# Mutating a minibinder against a Streptomyces helix-turn-helix regulator

The target is a helix-turn-helix transcriptional regulator from an unclassified Streptomyces, possibly a single domain of it.

Target sequence: MSTTVRSSGGARGGTRVSSDERRRQVLRHALTEFAHRGLKGATTQAIAARSGVSQPYLFRLFDSKTALFLAALKYGFDLAEAETPHPATGQDGVSARCSQFTENGEGELAMLLLQGCAAACDDEQVAELLRHRLRRLANRHDRPDKDLLTQLLHTASSFALREAPERRREDLAP

Starting minibinder: SNFAENAVSPEELKKWSKEDLAYFRKWLLDLIEEAKENGEEPSPELYKQLRQVEEFLEAKDNAD

Predicted complex (target, then binder):
């Protein structure tokens, strides 16, 4: 099945979904898949199905699985940078941003960061992206980048190692 | 980390255009190269998938 989506030239101002919006849809679902399954365990089948696109569309839009992963990482950092700092709650903006993706996506941005760090161990492109984007994020919040990284990794590890509440196993309520 | 979960069935591959098959071939080659760069043996399923894609590409070339 050939893809019907063309790069650029879509009716951006019309009522149709632009190619940019469809790309963001894909990246949103790629973020979730990679956060939970990692670079190696993620499947393009799951990403395509959740995004409402075909697998060939993904292969055309991204040069490789690693390229899709890098794009998902960039997208996650863009979300973190775009979040409004929490008003005077005593919580810095980075913590608030990580917490704001909770509920069915709780900790997903932090989990994606953990997956990125794992991939960076043997992929210099990932390592370079992480170093650059973490420093940029830290500078925006006037924080040492090591403190920010430590906080984010602690959040991700705490979420990943958290005892599941049995997926809300039902104990009878009176 | 098993490629089998990413495998596309021959029935589905048959529906894909020559261009879509070429993009998928590029993806498969990149996965093979990445595994080798990491000192890993690429999975047999990955090589099988690549062979299937190349067979469909050849079939489309012969039909032209």
């Amino acid at each position: 099945m050939s893809t019907t989506v063309r790069s650029s030239g879509g009716a951006r101002g019309g009522t149709r979904v632009s190619s940019d919006e469809r790309r963001r849809q894909v990246l949103r679902h790629a973020l979730t898949e990679f956060a939970h399954r990692g670079l190696k365990g993620a499947t393009t089948q799951a990403i395509a199905a959740r995004s409402g696109v075909s697998q060939p569309y993904l292969f055309r839009l991204f040069d490789s699985k690693t390229a899709l992963f890098l794009a998902a990482l960039k997208y996650g950092f863009d979300l973190a940078e775009a979040e409004t700092p929490h008003p005077a709650t005593g919580q810095d903006g980075v913590s608030a941003r990580c917490s704001q993706f909770t509920e069915n996506g709780e900790g997903e941005l932090a989990m994606l960061l953990l997956q990125g760090c794992a991939a960076a161990c043997d992929d210099e492109q990932v390592a370079e992206l992480l170093r650059h984007r973490l420093r940029r994020l830290a500078n925006r919040h006037d924080r040492p980048d090591k403190d920010l990284l430590t906080q984010l990794l602690h959040t991700a590890s705490s979420f990943a190692l958290r005892e599941a509440p049995e997926r809300r196993r039902e104990d009878l309520a009176p | 980390s098993n490629f089998a979960e990413n495998a596309v069935s021959p029935e589905e591959l048959k529906k894909w255009s020559k261009e879509d098959l070429a993009y998928f071939r590029k993806w498969l080659l990149d996965l093979i190269e990445e595994a080798k760069e990491n000192g890993e043996e690429p999975s047999p399923e990955l090589y099988k998938q690549l062979r299937q894609v190349e067979e469909f590409l050849e079939a489309k070339d012969n039909a032209d």

All structures and binding outcomes here are computational estimates, and none has been measured.

## Step 1: W27E

Binder Trp27, in helix 3, lies against target Thr44, Phe59 and the stretch from Phe62 to Lys65, and hydrogen-bonds to the Phe62 backbone. With W27E the design ranks far lower, so the starting sequence remains the running best. The variant has no reliable bound pose, probably because a smaller, charged glutamate cannot replace the indole's broad contact.

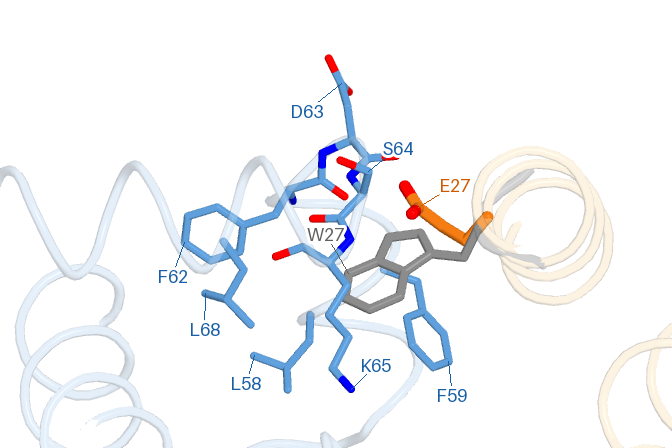
W27E, overlaid on the earlier pose, with the old side chain in gray, the new one in orange, and target residues including Phe59, Phe62 and Lys65 in blue. Here and below, any dashes link polar atoms that lie close in one sampled model; the discussion ignores those that don't recur across predictions.

## Step 2: S17T and F24M

S17T alters a binder loop residue with no persistent target contact, while F24M replaces a helix 3 ring resting on target Phe59. Predicted binding is reduced, and neither is kept. The variant's placement is uncertain. Losing the contact between aromatic rings is a plausible cause, though the two mutations are not separated.

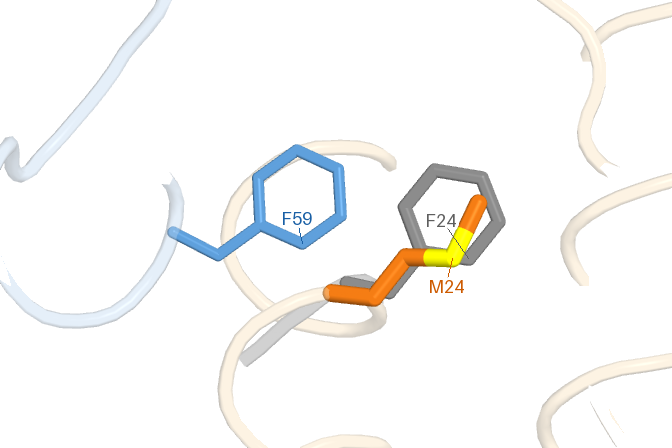
F24M beside target Phe59.

## Step 3: E40D

Binder loop residue Glu40 forms a salt bridge with target Lys40, and E40D shortens it. Predicted binding is essentially unchanged, and the running best stays. Asp40 holds no lasting contact, binder Asp30 leaves target Ser64, and binder Glu34 moves away from target Asp123. The bridge may contribute little, or reduced repulsion may offset its loss.

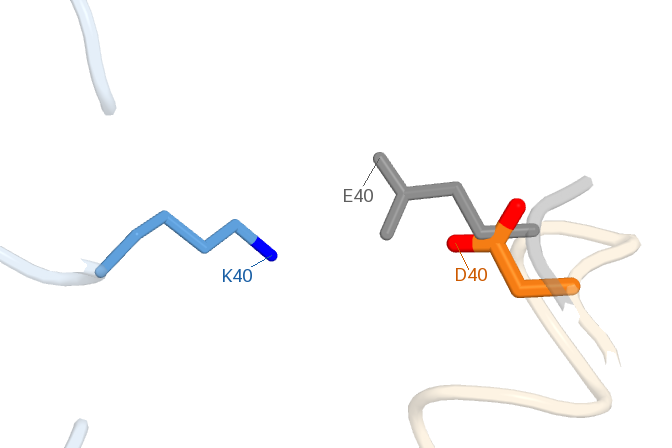
E40D with target Lys40.

## Step 4: N38R

N38R puts a long, positive side chain in helix 3, where binder Asn38 grazes target Asp122. The variant ranks about level and is not adopted. Arg38 finds no stable partner, so the opposite charges apparently bring no gain. Binder Glu40 loses its bridge to target Lys40, while binder Glu34 no longer approaches target Asp123.

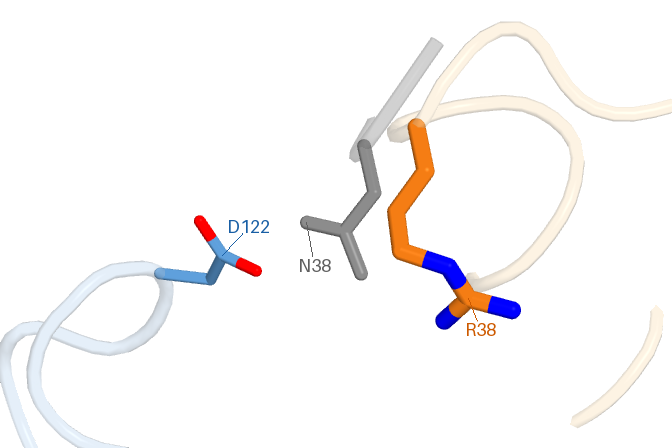
N38R with target Asp122.

## Step 5: S1Q and W27M

S1Q changes the binder's first residue, which touches target Lys40, and W27M removes the indole lying across target Phe59, Phe62 and their neighbors. The pair is expected to hurt badly and is dropped. No dependable complex emerges. Methionine is hydrophobic but lacks a flat ring and a hydrogen-bond donor, a likely explanation, although S1Q could contribute.

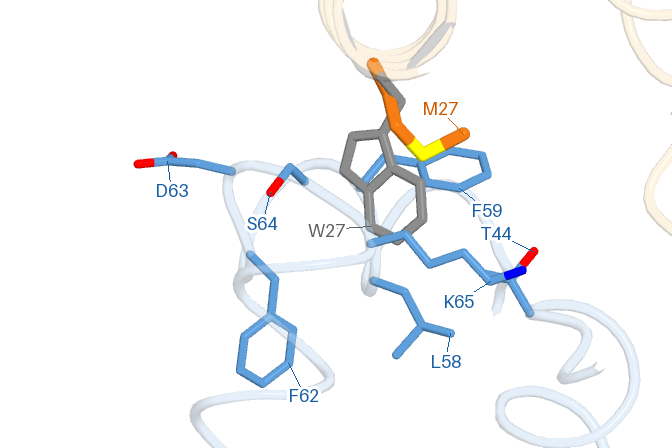
W27M, overlaid on the earlier pose, among target residues including Thr44, Phe59 and Phe62.

## Step 6: E5Y and L31K

Binder Glu5, in helix 1, pairs with target Arg37, and binder Leu31, in helix 3, brushes target Lys65. With E5Y and L31K, predicted binding is sharply reduced, and both are discarded. The new contacts cannot be assigned. Repulsion between binder Lys31 and target Lys65 is one possible cause, and swapping a salt bridge for a bulky ring is another.

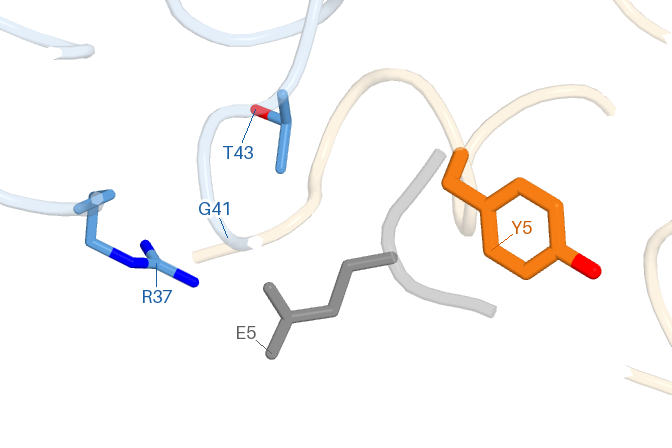
E5Y, overlaid on the earlier pose, near target Arg37, Gly41 and Thr43.

## Step 7: S1A and W27L

S1A trims the binder serine next to target Lys40, while W27L replaces the tryptophan that reaches target Thr44, Phe59 and the Phe62 loop. This variant ranks lower and is set aside. Its binding mode is unresolved. Leucine probably covers too little of the tryptophan's site, though this step does not isolate it.

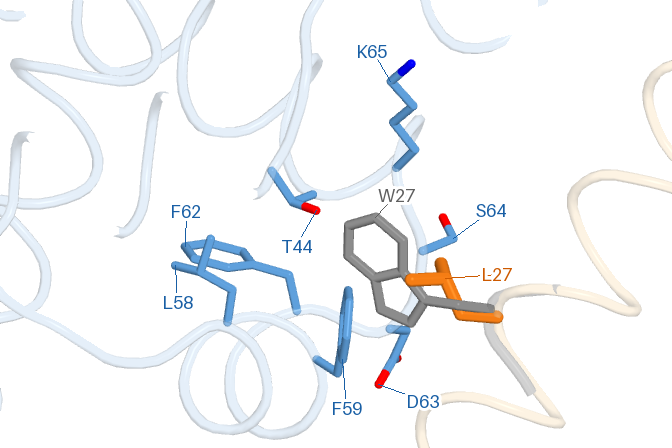
W27L, overlaid on the earlier pose, with target residues including Thr44, Phe59 and Lys65.

## Step 8: F24I and K26P

In helix 3, binder Phe24 meets target Phe59, and binder Lys26 just reaches target Asp63. Together, F24I and K26P are predicted to be very harmful, and neither is retained. The binder cannot be placed with confidence. Proline may disrupt the main contact helix and isoleucine removes an aromatic ring, so either could be responsible.

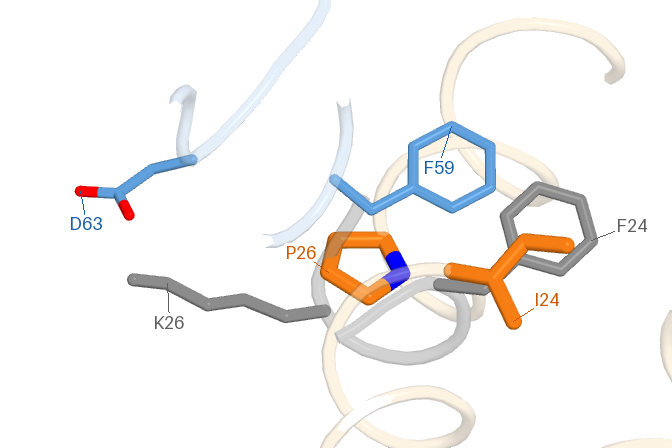
F24I and K26P with target Phe59 and Asp63.

## Step 9: D20Q

Binder Asp20, in helix 3, sits against target Pro56. D20Q, which lengthens and neutralizes it, ranks far lower and is rejected. There is no trustworthy pose to inspect. Space beside target Pro56 may be tight, or the aspartate's charge may stabilize the beginning of its own helix.

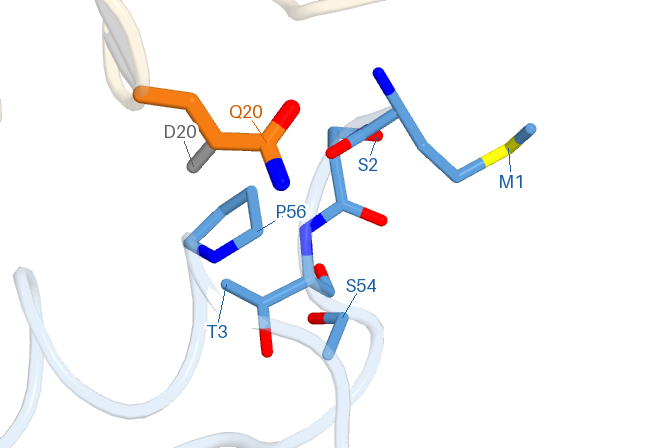
D20Q, overlaid on the earlier pose, near target Ser54, Pro56 and the target's first residues.

## Step 10: W27F and L31Y

W27F puts a smaller ring at the binder position facing target Phe59 and Phe62, and L31Y enlarges the residue skimming target Lys65. The combination is expected to hurt and is not kept. The predicted arrangement is unreliable. Aromatic character alone may be insufficient at binder position 27, or the added tyrosine may crowd the interface.

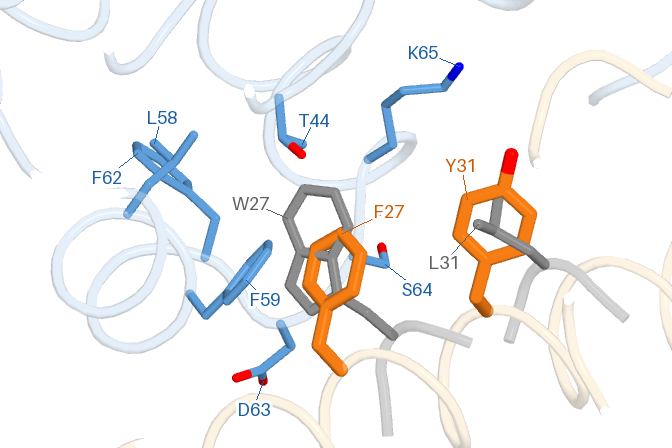
W27F and L31Y with target residues including Phe59, Phe62 and Lys65.

## Step 11: S1R

Binder Ser1 lies against target Lys40. S1R is predicted to be harmless but brings no gain, so serine stays. Arg1 makes no sustained contact, suggesting that the chain end can simply turn away from the like-charged lysine.

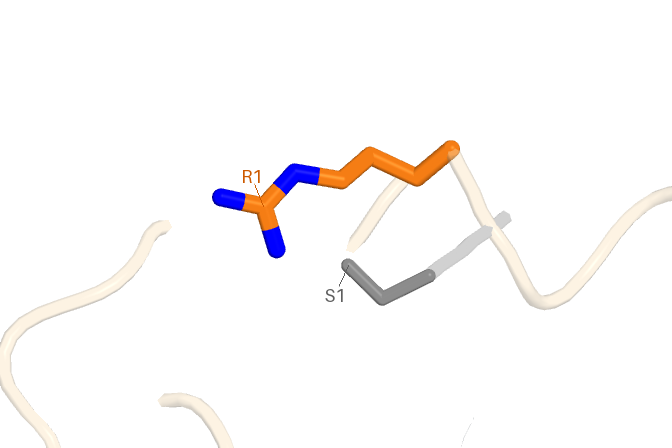
S1R, with the old binder overlaid on the new pose and no target residue near enough to draw.

## Step 12: D20H

D20H places an imidazole where binder Asp20 meets target Pro56. Predicted binding is greatly reduced, and aspartate is retained. No convincing bound structure results. Histidine and glutamine are both larger than aspartate and both lack its negative charge, so size and charge remain competing explanations.

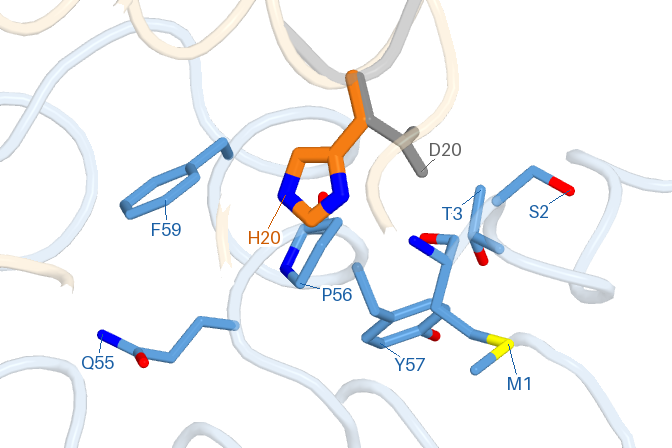
D20H, overlaid on the earlier pose, with target residues including Gln55, Pro56 and Tyr57.

## Step 13: F24Y

F24Y adds a hydroxyl to the binder ring that contacts target Phe59. The variant ranks higher and becomes the running best. Tyr24 rests on the same phenylalanine, so the contacts do not explain the gain. The hydroxyl may suit a partly exposed position while the ring preserves the packing.

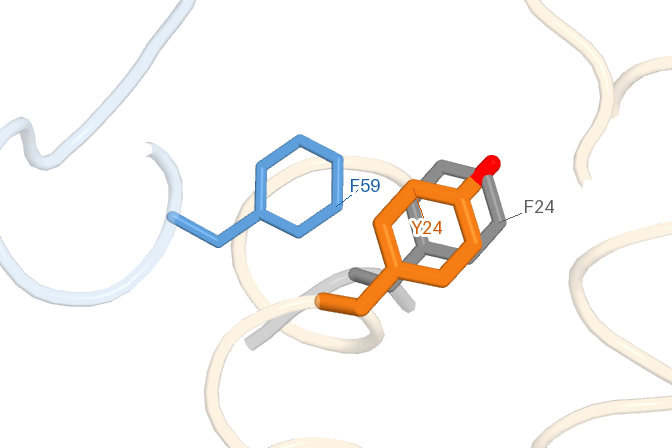
F24Y beside target Phe59.

## Step 14: V8T

Binder loop residue Val8 lightly touches target Gln55, and V8T makes it polar at a similar size. The mutation is predicted to be harmful and is dropped. Thr8 only grazes target Gln45 and Gln55. The backbone of binder Asn6 gains a hydrogen bond to target Gln45, while binder Glu5 loses its bridge to target Arg37. Position 8 may prefer a nonpolar side chain.

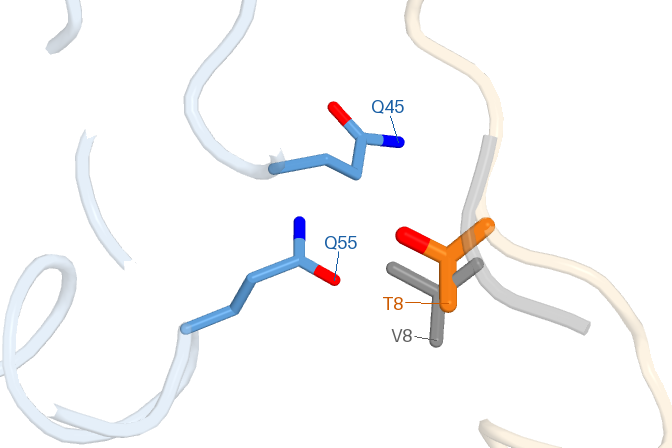
V8T with target Gln45 and Gln55.

## Step 15: S1A

In the running best, binder Ser1 has no regular target partner. S1A leaves predicted binding about the same and is not carried forward. Ala1 is equally unengaged, though binder Leu31 now leans on target Lys65. This points toward W27L as the cause in step 7, albeit in a slightly different background.

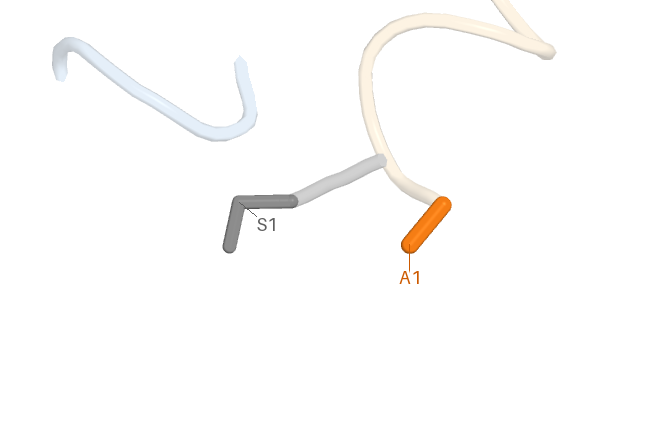
S1A, with the old binder overlaid on the new pose and no target residue within drawing range.

## Step 16: E5M

E5M removes the charge with which binder Glu5 pairs with target Arg37. The design ranks about the same, and the running best stands. Met5 has no consistent contact, while binder Trp27, Leu31 and Asn38 gain contacts with target Leu68, Lys65 and Asp122, respectively. The salt bridge seems replaceable, so its loss alone is unlikely to explain step 6.

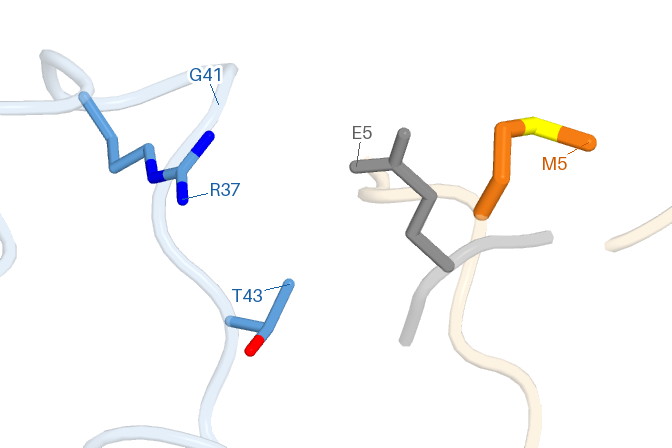
E5M near target Arg37, Gly41 and Thr43.

## Step 17: E34K

Binder Glu34, in helix 3, sits near the similarly charged target Asp123, and E34K reverses its charge. Predicted binding is effectively unchanged, so glutamate stays. Lys34 does form a salt bridge with target Asp123. Such a pair may gain little once the cost of shedding water and restraining the lysine is paid.

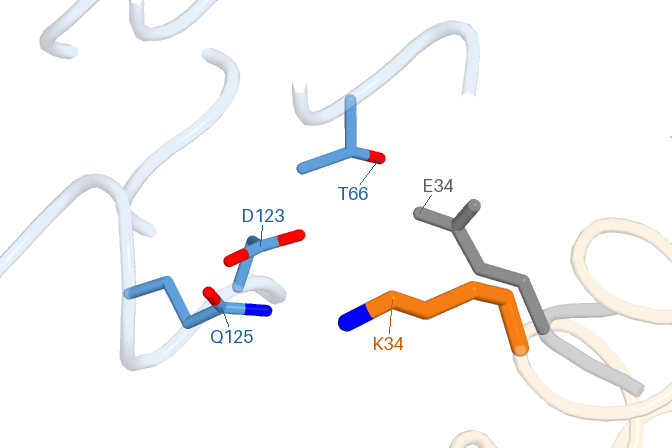
E34K with target Thr66, Asp123 and Gln125.

## Step 18: V8I

V8I adds a carbon to binder Val8, which has only a glancing contact with target Gln55. The mutation is expected to help and joins F24Y in the running best. Ile8 reaches target Phe59, and binder Leu31 settles against target Lys65. Binder Glu5 loses its bridge to target Arg37, and binder Trp16 leaves target Gln55. Extra nonpolar reach probably explains the gain, which also fits the lower rank of polar threonine.

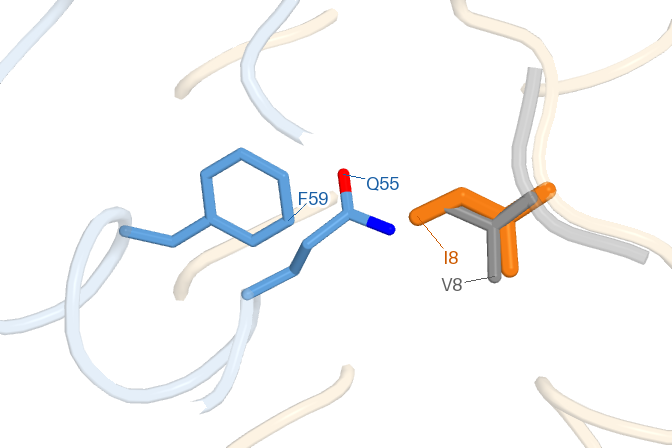
V8I with target Gln55 and Phe59.

## Step 19: N6D and D30N

Binder Asn6, in helix 1, touches target Thr43 and hydrogen-bonds to the backbone of target Thr44. Binder Asp30, in helix 3, rests on target Ser64. With N6D and D30N, predicted binding is improved, and both enter the running best.

Asp6 keeps the earlier contacts and adds packing and a side-chain hydrogen bond with target Thr44. Asn30 hydrogen-bonds to the backbone of target Asp63, while binder Lys26 trades its bond to that backbone for a salt bridge with the same residue. Binder Glu34 gains a hydrogen bond to target Ser64, binder Trp27 loses its bond to the target Phe62 backbone, and binder Leu31 leaves target Lys65.

A carboxylate may suit the start of the target helix at Thr44, and a neutral amide may ease repulsion near target Asp63. Neither mutation can be credited alone.

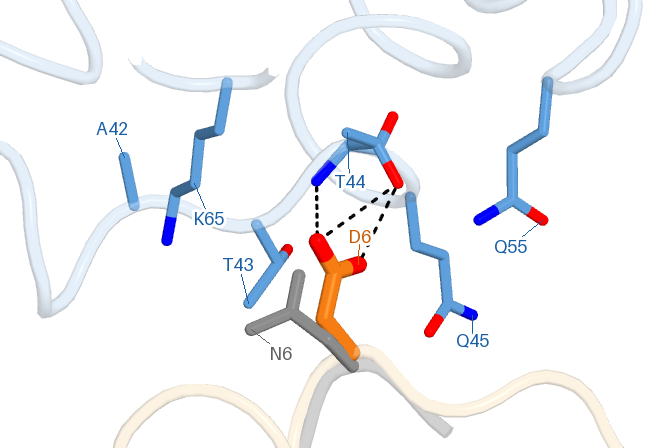
N6D with target residues including Thr43, Thr44 and Gln45.

## The final design

The overall best carries N6D, V8I, F24Y and D30N. It ranks far higher than the starting design, and its interface is predicted with confidence.

Final sequence: SNFAEDAISPEELKKWSKEDLAYYRKWLLNLIEEAKENGEEPSPELYKQLRQVEEFLEAKDNAD

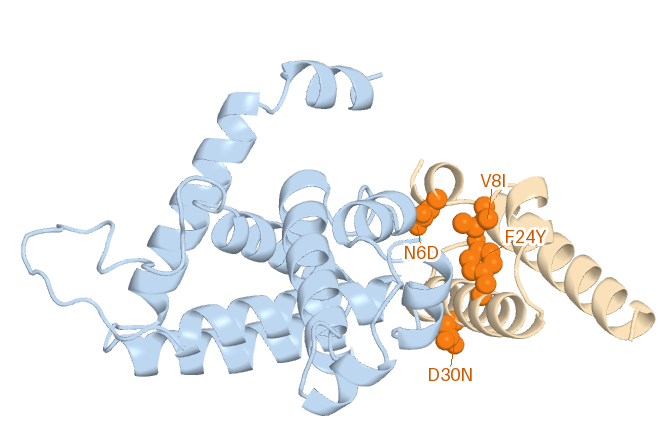
The final complex, with the target in pale blue, the binder in pale orange and the side chains that differ from the start as orange spheres.

## What this target wants from a binder

The predictions favor an aromatic cluster around target Phe59, supplied by binder Trp16, Tyr23, Tyr24 and Trp27, although the first two are never varied. Every variant lacking Trp27 ranks lower, with only glutamate tested alone. Tyrosine is preferred to phenylalanine at binder position 24, and the short, acidic Asp20 is strongly preferred to glutamine or histidine beside target Pro56. Binder position 8 favors nonpolar isoleucine, though its contact with target Phe59 is not a steady feature of the final model.

Around this cluster, the predictions favor binder Asp6 and Asn30 as a pair, hydrogen-bonding to target Thr44 and the target Asp63 backbone. Making or breaking salt bridges to target Arg37, Lys40 or Asp123 does little by itself, as does changing only the binder's first residue.

The predictions argue against shrinking binder Trp27, putting a larger uncharged residue at position 20, or making position 8 polar. Losing the ring at position 24, placing proline in helix 3, and putting lysine or tyrosine at position 31 also look unfavorable, though that evidence comes only from paired mutations.